Scientist: What surface does this minibinder cover on its target, a bacterial non-canonical purine NTP pyrophosphatase?

The target sequence is: MKVLLASGNPGKIEEYTKFLSEAGIEIETLKSLDIKNGFEERGQTFTENAQGKAIYYYQIAKIPTIAEDSGLEIDYLNGEPGVKSRRWLGYTLSDEEALRLLKEKIQHIPPNKRSARFTAVTCLVKSEKEIHTVHHAITGQLTDEVNKYFPPGFPYRALFIENTFRKYLMDLSEDEYSQINHRKKNIEEIIKYL

The 89-residue starting binder is: GILSAIIKLYVALNSDVSPEEREKIAKEVLKKALDVIKNSKSEEEKVLMRRLKMYVIYLLETGKITPNIIKAIGKIIIDHYEIRQRLKQ

The predicted pose of the binder on its target:
């Protein structure tokens, strides 16, 4: 069975490809299908964006399509940046700009009120009449010490300590990350419909 | 080994080598990193190589050379040297 992963993020592509291939599912990407159409995220929730993206690219590719919307939600900031995680200032931020902005905002949050989460919503459009949406999150606390490493495309992870092992995400072992990986949990649920 | 391959990549990222040569070097690093992730008995070394893998895959998929990537590769060289010294104990 072949599905389209409608994402341009290499990190997301790697994780989806890994877990879906373990289930015997072959992944096409926007690049592999030479789909150059962009999708403008206009939704107010992760669900709206994930569903809109999956539907949009399903109509182009005409095969089962998976899309994700994800981001950082900070409790003290009423869930910001949320859906605007890469567009917090109204325009697309570089990794360096995003990291700098978050560090600045953390300085205005009391140390004991820095709870936050990375939320991922995954949508599968299997056919015009079969749409499935699932979500999971990694909970944690913001910190004002920047981690030595962060993955490209995920700059906010440099300022976040997850609650289960009390580590930066990049410092987790593969087994530790596997236990809390919100994207993996979404994939495990979505596979049941494939 | 892996350390010399990482240094070669770091040099390539800071020089005017062709995109084709840089890709070849990056692919060599990726192969060696995967071997270390599979075979090392050091969890610390595996974590470091998993970080390296993420940067190298990004380079190969996008062709983008960003300050974060150059800085990270340099830090990985230092961290790997330090891990190797501890493993010799």
């Amino acid at each position: 069975m072949k599905v389209l992963l409608a994402s341009g993020n290499p990190g997301k592509i790697e994780e989806y490809t890994k877990f879906l291939s373990e289930a015997g599912i072959e992944i096409e990407t926007l690049k592999s299908l030479d789909i150059k159409n962009g999708f403008e995220e206009r939704g107010q929730t992760f669900t709206e964006n994930a569903q809109g993206k999956a539907i949009y690219y399903y109509q182009i590719a005409k095969i089962p399509t998976i899309a994700e919307d994800s981001g950082l939600e900070i409790d003290y900031l009423n869930g910001e940046p949320g859906v605007k995680s890469r567009r917090w200032l109204g325009y697309t931020l570089s990794d360096e700009e995003a990291l700098r902005l978050l560090k600045e905002k953390i300085q205005h949050i009391p140390p004991n009120k820095r709870s936050a989460r990375f939320t991922a919503v995954t949508c599968l459009v299997k056919s015009e009449k079969e749409i499935h949406t699932v979500h999971h999150a990694i909970t944690g606390q913001l910190t004002d010490e920047v981690n030595k490493y962060f993955p490209p495309g995920f700059p906010y992870r440099a300022l976040f300590i997850e609650n289960t092992f009390r580590k930066y995400l990049m410092d987790l072992s593969e087994d530790e990350y596997s236990q809390i990986n919100h994207r993996k949990k979404n994939i495990e649920e979505i596979i049941k419909y494939l | 080994g892996i350390l010399s391959a990482i240094i070669k990549l770091y040099v390539a990222l800071n020089s005017d080598v062709s995109p084709e040569e840089r890709e070849k070097i990056a692919k060599e690093v990726l192969k060696k990193a995967l071997d270390v992730i599979k075979n090392s008995k050091s969890e610390e070394e595996k974590v470091l190589m998993r970080r390296l893998k993420m940067y190298v895959i990004y380079l190969l998929e996008t062709g983008k050379i960003t300050p974060n990537i150059i800085k990270a590769i340099g830090k990985i060289i230092i961290d790997h040297y330090e891990i190797r010294q501890r493993l010799k104990q």

Colleague: It covers a target loop running from K148 to P152, the stretch around M170 and D171, and a helix bearing P10 and E14. The binder meets them with its third and fourth helices. All structures and binding outcomes here are computed predictions, unsupported by experiment.

Scientist: The first mutant is R50K/Y58E. Binder R50 grazes target L169, M170 and L172 through E174, while binder Y58 rests against target P10 and P152. What happens?

Colleague: It is far inferior to the start by the score, and the binder cannot be placed reliably. Glutamate may be a poor substitute for a ring lying against prolines, but R50K could also contribute.

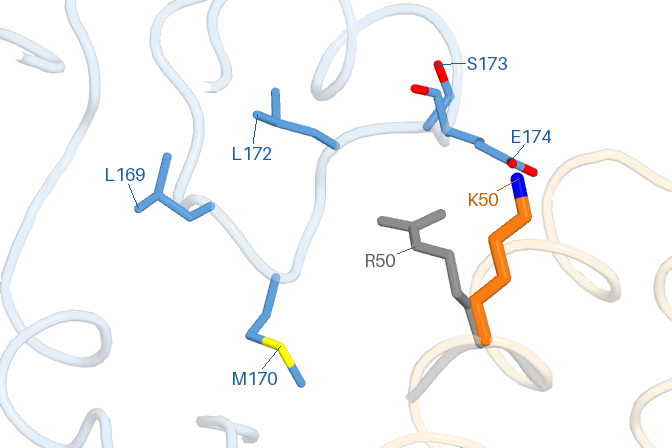
R50K is overlaid on the earlier pose near target L169, M170 and E174, with the old side chain gray, the new one orange and target residues blue. Only one of the repeated predictions is pictured each time, with dashes for its possible hydrogen bonds; the text follows the consensus of the predictions, so the two can differ.

Scientist: What about R51K/K75Y? Binder R51 contacts target Y149 and M170, hydrogen-bonds to the M170 backbone and forms a salt bridge with D171. Binder K75 lies against Y149 and has a backbone hydrogen bond to it.

Colleague: The pair is predicted to improve binding greatly, making this the current lead. K51 gives up the hydrogen bond but retains the packing and salt bridge. Y75 preserves the Y149 contacts and adds packing against target K148. Its ring may cover that loop better, though neither mutation can be credited alone.

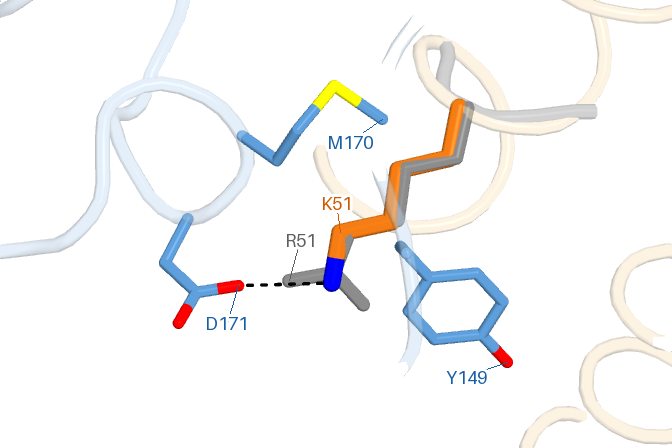
R51K is shown with target Y149, M170 and D171.

Scientist: Building on that, how does L48A/N68R fare? Binder L48 just brushes target Y149, and binder N68 sits against target F150.

Colleague: By the score, it is inferior to the current lead. A48 has no lasting contact, while R68 stays on F150 and gains a salt bridge to target E96. That gain may be outweighed by losing leucine's bulk or accommodating a long arginine.

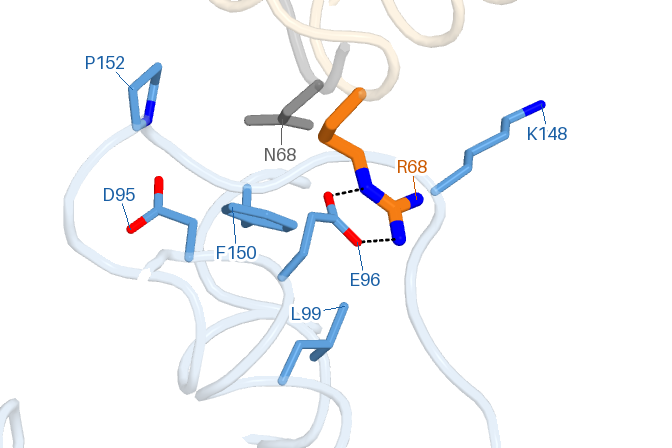
N68R appears among target residues including E96, K148 and F150.

Scientist: And L48H/R50A? Binder L48 has that light touch on target Y149, and binder R50 now leans on target E174.

Colleague: These mutations are predicted to impair binding severely. H48 still grazes Y149, whereas A50 loses steady contact. Removing a positive charge beside E174 is a plausible cost, although histidine may also suit position 48 poorly.

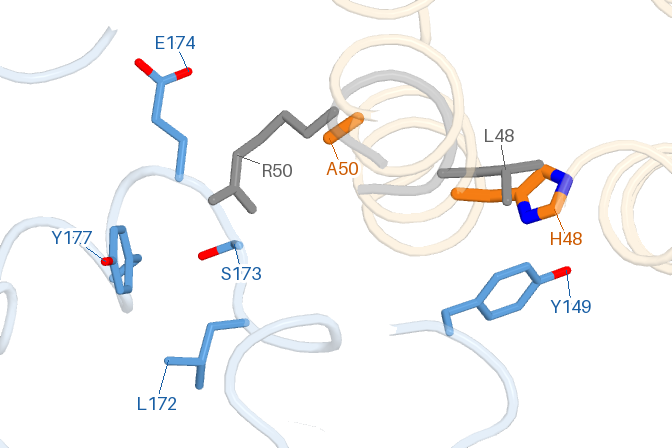
R50A and L48H are drawn with target Y149, S173 and E174.

Scientist: Take K51Q/Y75A. Binder K51 packs against target Y149 and M170 and pairs with D171, while binder Y75 covers target K148 and Y149.

Colleague: That mutant is inferior by the score. Q51 keeps the packing and hydrogen-bonds to D171 and the M170 backbone, but forms no salt bridge. A75 has the same partners as tyrosine, with much less surface to offer. Lost charge, lost bulk or both could be responsible.

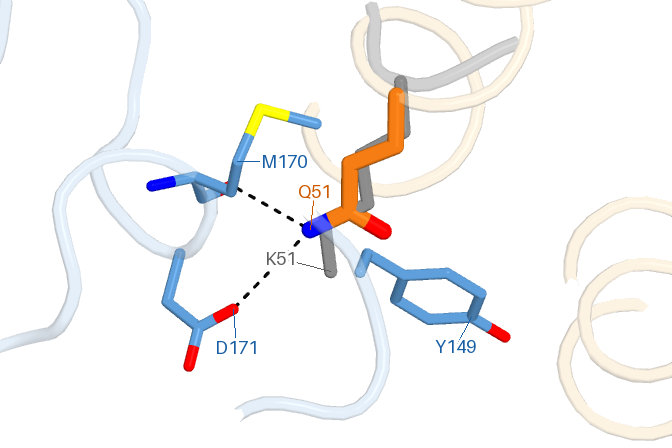
K51Q is seen beside target Y149, M170 and D171.

Scientist: What does V47K/Y55V do? On helix 3, binder V47 touches target D171. Binder Y55 contacts target Y149 and P152 and hydrogen-bonds to the F150 backbone.

Colleague: It is predicted to impair binding greatly, leaving no dependable pose. Valine has neither tyrosine's ring nor its hydroxyl, which could cost the hold on the loop, but the effect of V47K cannot be separated out.

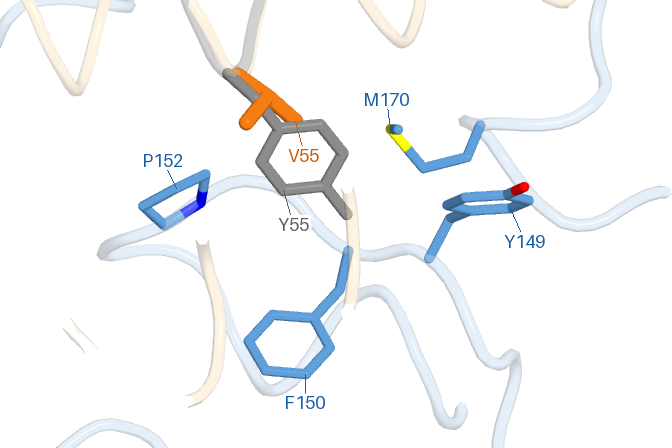
Y55V is superimposed on the earlier pose with target Y149, F150, P152 and M170.

Scientist: How about R50E/Y58F, where binder R50 meets target E174 and binder Y58 meets target P10 and P152?

Colleague: It comes out far inferior by the score, with no trustworthy placement. Glutamate at 50 may be repelled by E174. Phenylalanine removes only a hydroxyl, and this pairing cannot tell us whether that matters.

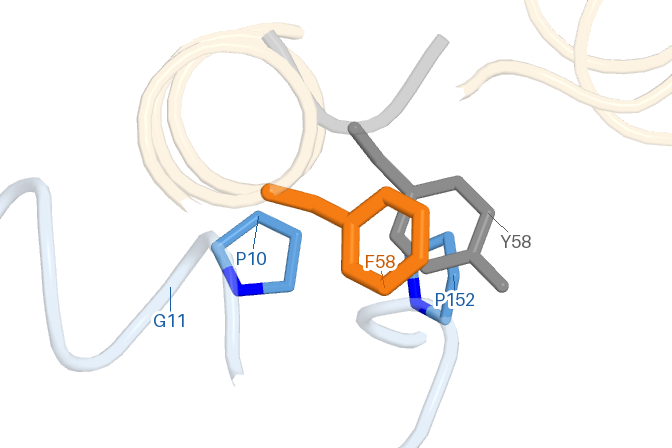
Y58F is laid onto the earlier pose beside target P10, G11 and P152.

Scientist: Suppose the only mutation is Y75D, replacing the helix 4 ring that lies on target K148 and Y149.

Colleague: That is predicted to impair binding sharply. D75 retains both partners and the backbone hydrogen bond, so the contacts alone don't explain it. Even near a lysine, a short carboxylate may be costly to shield from water. A preference for a broad side chain would also fit the mutant containing A75.

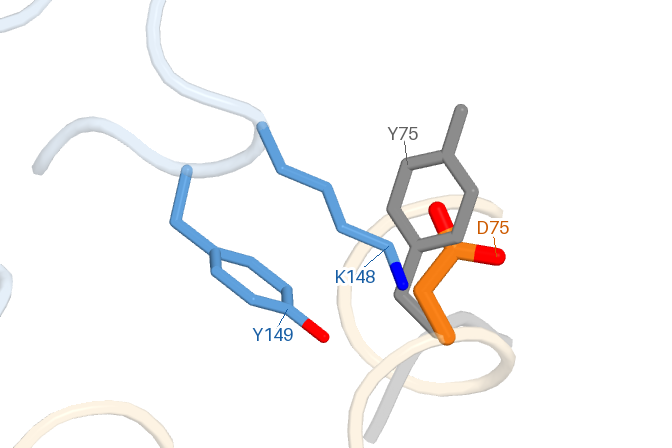
Y75D is pictured with target K148 and Y149.

Scientist: What of Y58L/I69P? Binder Y58 spans target P10 and P152, and binder I69 has no persistent target contact.

Colleague: The mutant is inferior to the current lead by the score. L58 keeps P152 but loses P10, and P69 only skims P152. Leucine may lack the reach of tyrosine, and proline may disturb helix 4.

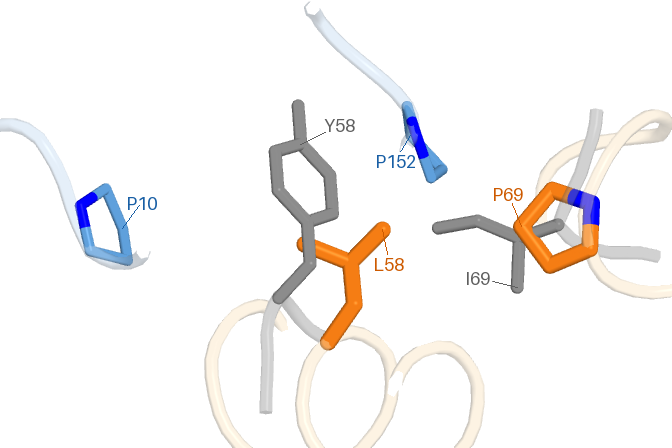
Y58L and I69P are shown with target P10 and P152.

Scientist: And K51F alone? It replaces the binder lysine that contacts target Y149 and M170 and makes the salt bridge to D171.

Colleague: By the score, it is far inferior. The binder shifts, putting F51 against target I55 and Y56. Binder E43, V47 and R50 lose their respective contacts with target S173, D171 and E174. This suggests that lysine's charge and slender shape help position helix 3.

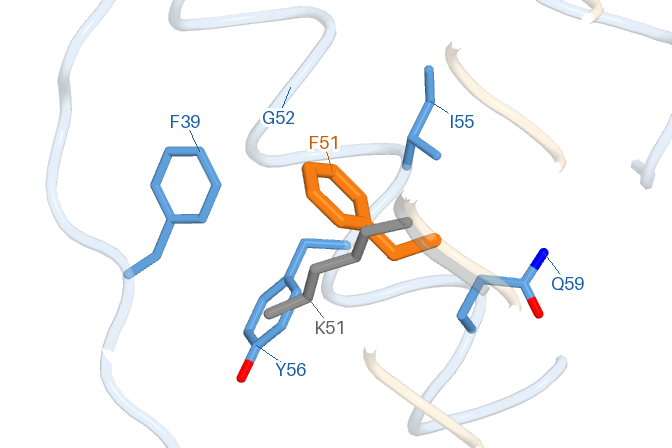
K51F is shown near target F39, I55 and Y56, with the old binder laid onto the new pose.

Scientist: What follows from E28D? Binder E28 is on helix 2, without steady contact with the target.

Colleague: Predicted binding is essentially unchanged, and the current lead stays. D28 makes no lasting contact either, so shortening this acidic side chain probably matters little.

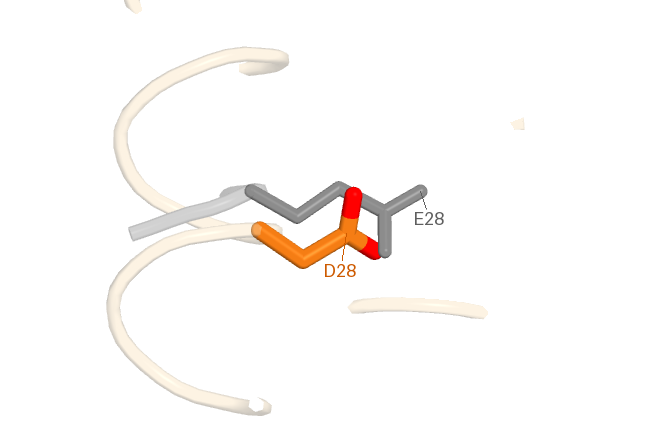
E28D is shown with no target residue close enough to draw.

Scientist: Consider K51L/Y55R. Binder K51 pairs with target D171 and touches Y149 and M170, while binder Y55 engages target Y149, P152 and the F150 backbone.

Colleague: Together they are predicted to impair binding heavily, and no credible pose emerges. Leucine cannot form the salt bridge, and arginine may fit poorly where an aromatic ring lies. Either loss could be enough.

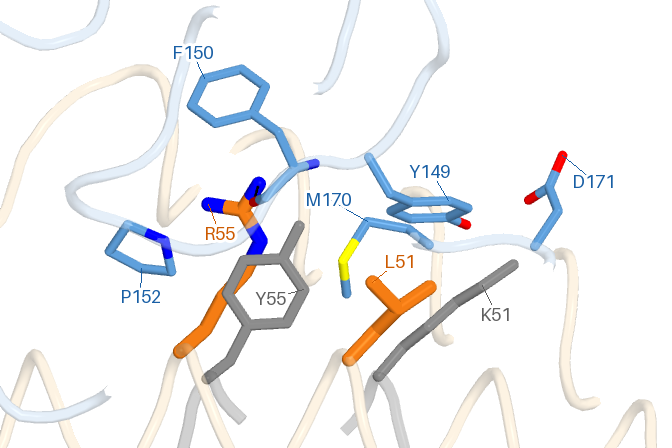
Y55R and K51L are overlaid on the earlier pose near target Y149, F150, P152 and D171.

Scientist: How does N68H fare? Binder N68, on helix 4, rests against target F150.

Colleague: It is superior by the score and becomes the current lead. H68 still packs against F150 and adds a hydrogen bond to its backbone. Histidine probably suits this spot because it combines a flat ring with hydrogen-bonding nitrogens.

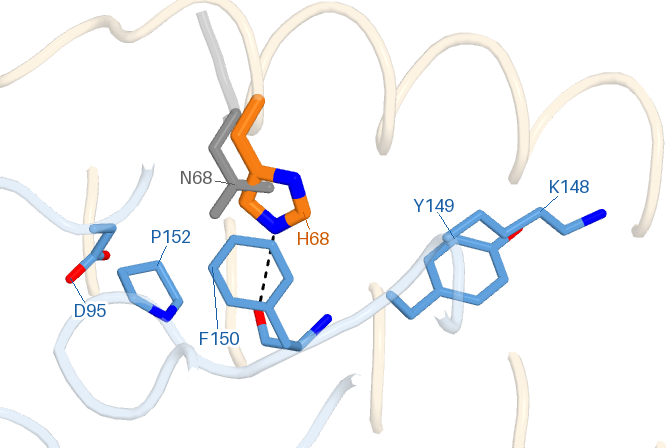
N68H appears with target residues including K148, Y149, F150 and P152.

Scientist: With H68 carried forward, what about S42D? Binder S42 lies in a loop and has no regular target partner.

Colleague: The mutant is about level by the score and is not retained. D42 finds no partner either, so the added charge is probably too remote to matter.

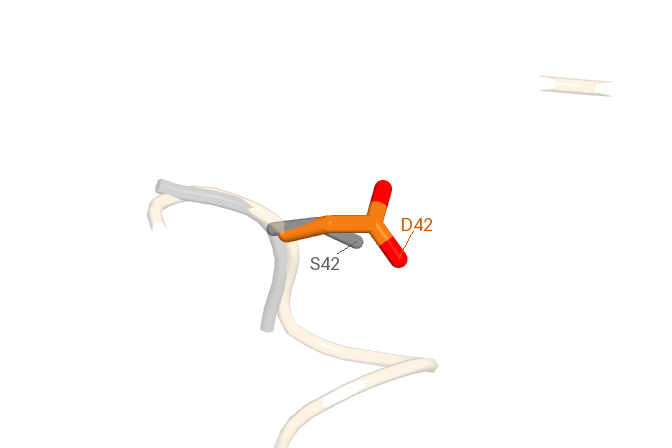
S42D is pictured without any target residue in drawing range.

Scientist: And V47I? In the current lead, binder V47 touches target D171 and S173.

Colleague: Binding is predicted to stay much the same, so valine remains. I47 keeps both contacts and also reaches target L172. There seems to be room for the extra carbon, but little reward for it.

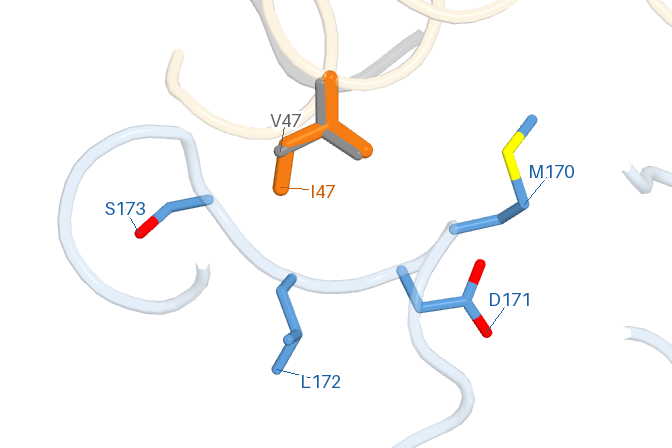
V47I is drawn beside target M170, D171, L172 and S173.

Scientist: What happens with D35E? Binder D35, on helix 2, makes no sustained contact with the target.

Colleague: The score hardly moves, and the mutation is left out. E35 also stays clear of the interface, which likely explains the indifference.

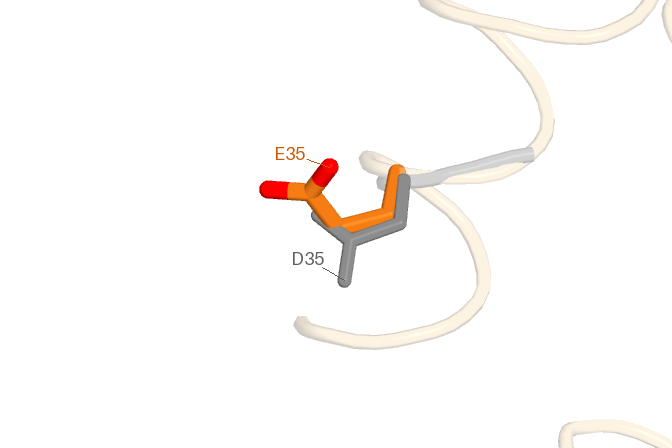
D35E is shown with no target residue near enough to include.

Scientist: How about R50N/H68Y? Binder R50 now forms a salt bridge with target E174, and binder H68 has its packing and backbone hydrogen bond with target F150.

Colleague: This pair is predicted to impair binding. N50 has no stable contact, while Y68 preserves the F150 interactions and adds a hydrogen bond to the target K148 backbone. Losing the salt bridge may outweigh that addition, though tyrosine could carry its own cost.

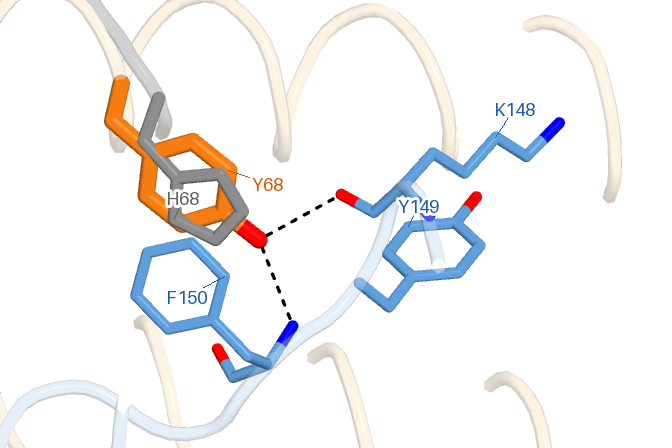
H68Y is seen with target K148, Y149 and F150.

Scientist: Which design is best overall?

Colleague: The one carrying R51K/N68H/K75Y, which is far superior to the start by the score and has a confidently predicted interface.

Its sequence is: GILSAIIKLYVALNSDVSPEEREKIAKEVLKKALDVIKNSKSEEEKVLMRKLKMYVIYLLETGKITPHIIKAIGYIIIDHYEIRQRLKQ

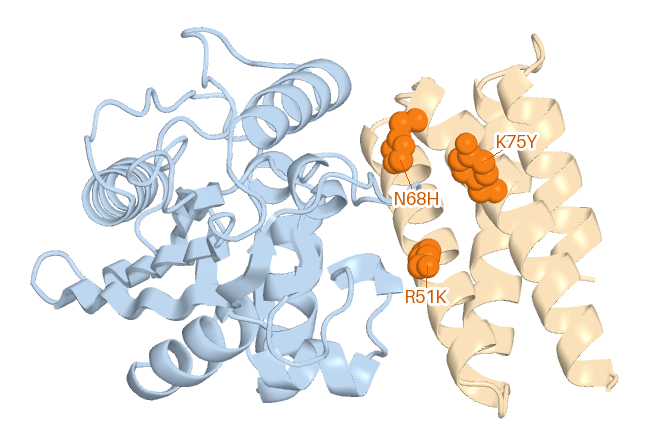
The whole final complex shows the target in pale blue and the binder in pale orange, with side chains that differ from the start as orange spheres.

Scientist: So what does this target want from a binder?

Colleague: The predictions favor rings along the target loop from K148 to P152. Binder Y75 covers K148 and Y149, while H68 packs against F150 and bonds to its backbone, and single mutations support both choices. Binder Y55 on that loop and Y58 across target P10 and P152 also look valuable, though that evidence comes from paired mutations. Binder M54, A72, I76 and D79 line the loop too, with D79 forming a salt bridge to K148, but they are untested.

Toward the target's acidic stretch, the predictions favor long, positive side chains: K51 for D171 and probably R50 for E174. Every mutant replacing R50 is inferior by the score, although each includes another mutation. Valine and isoleucine serve about equally at binder position 47.

They disfavor phenylalanine at 51 and aspartate at 75, and offer no gain from the mutations tried away from the interface. An extra contact is also no guarantee of better predicted binding, especially when another is surrendered alongside it.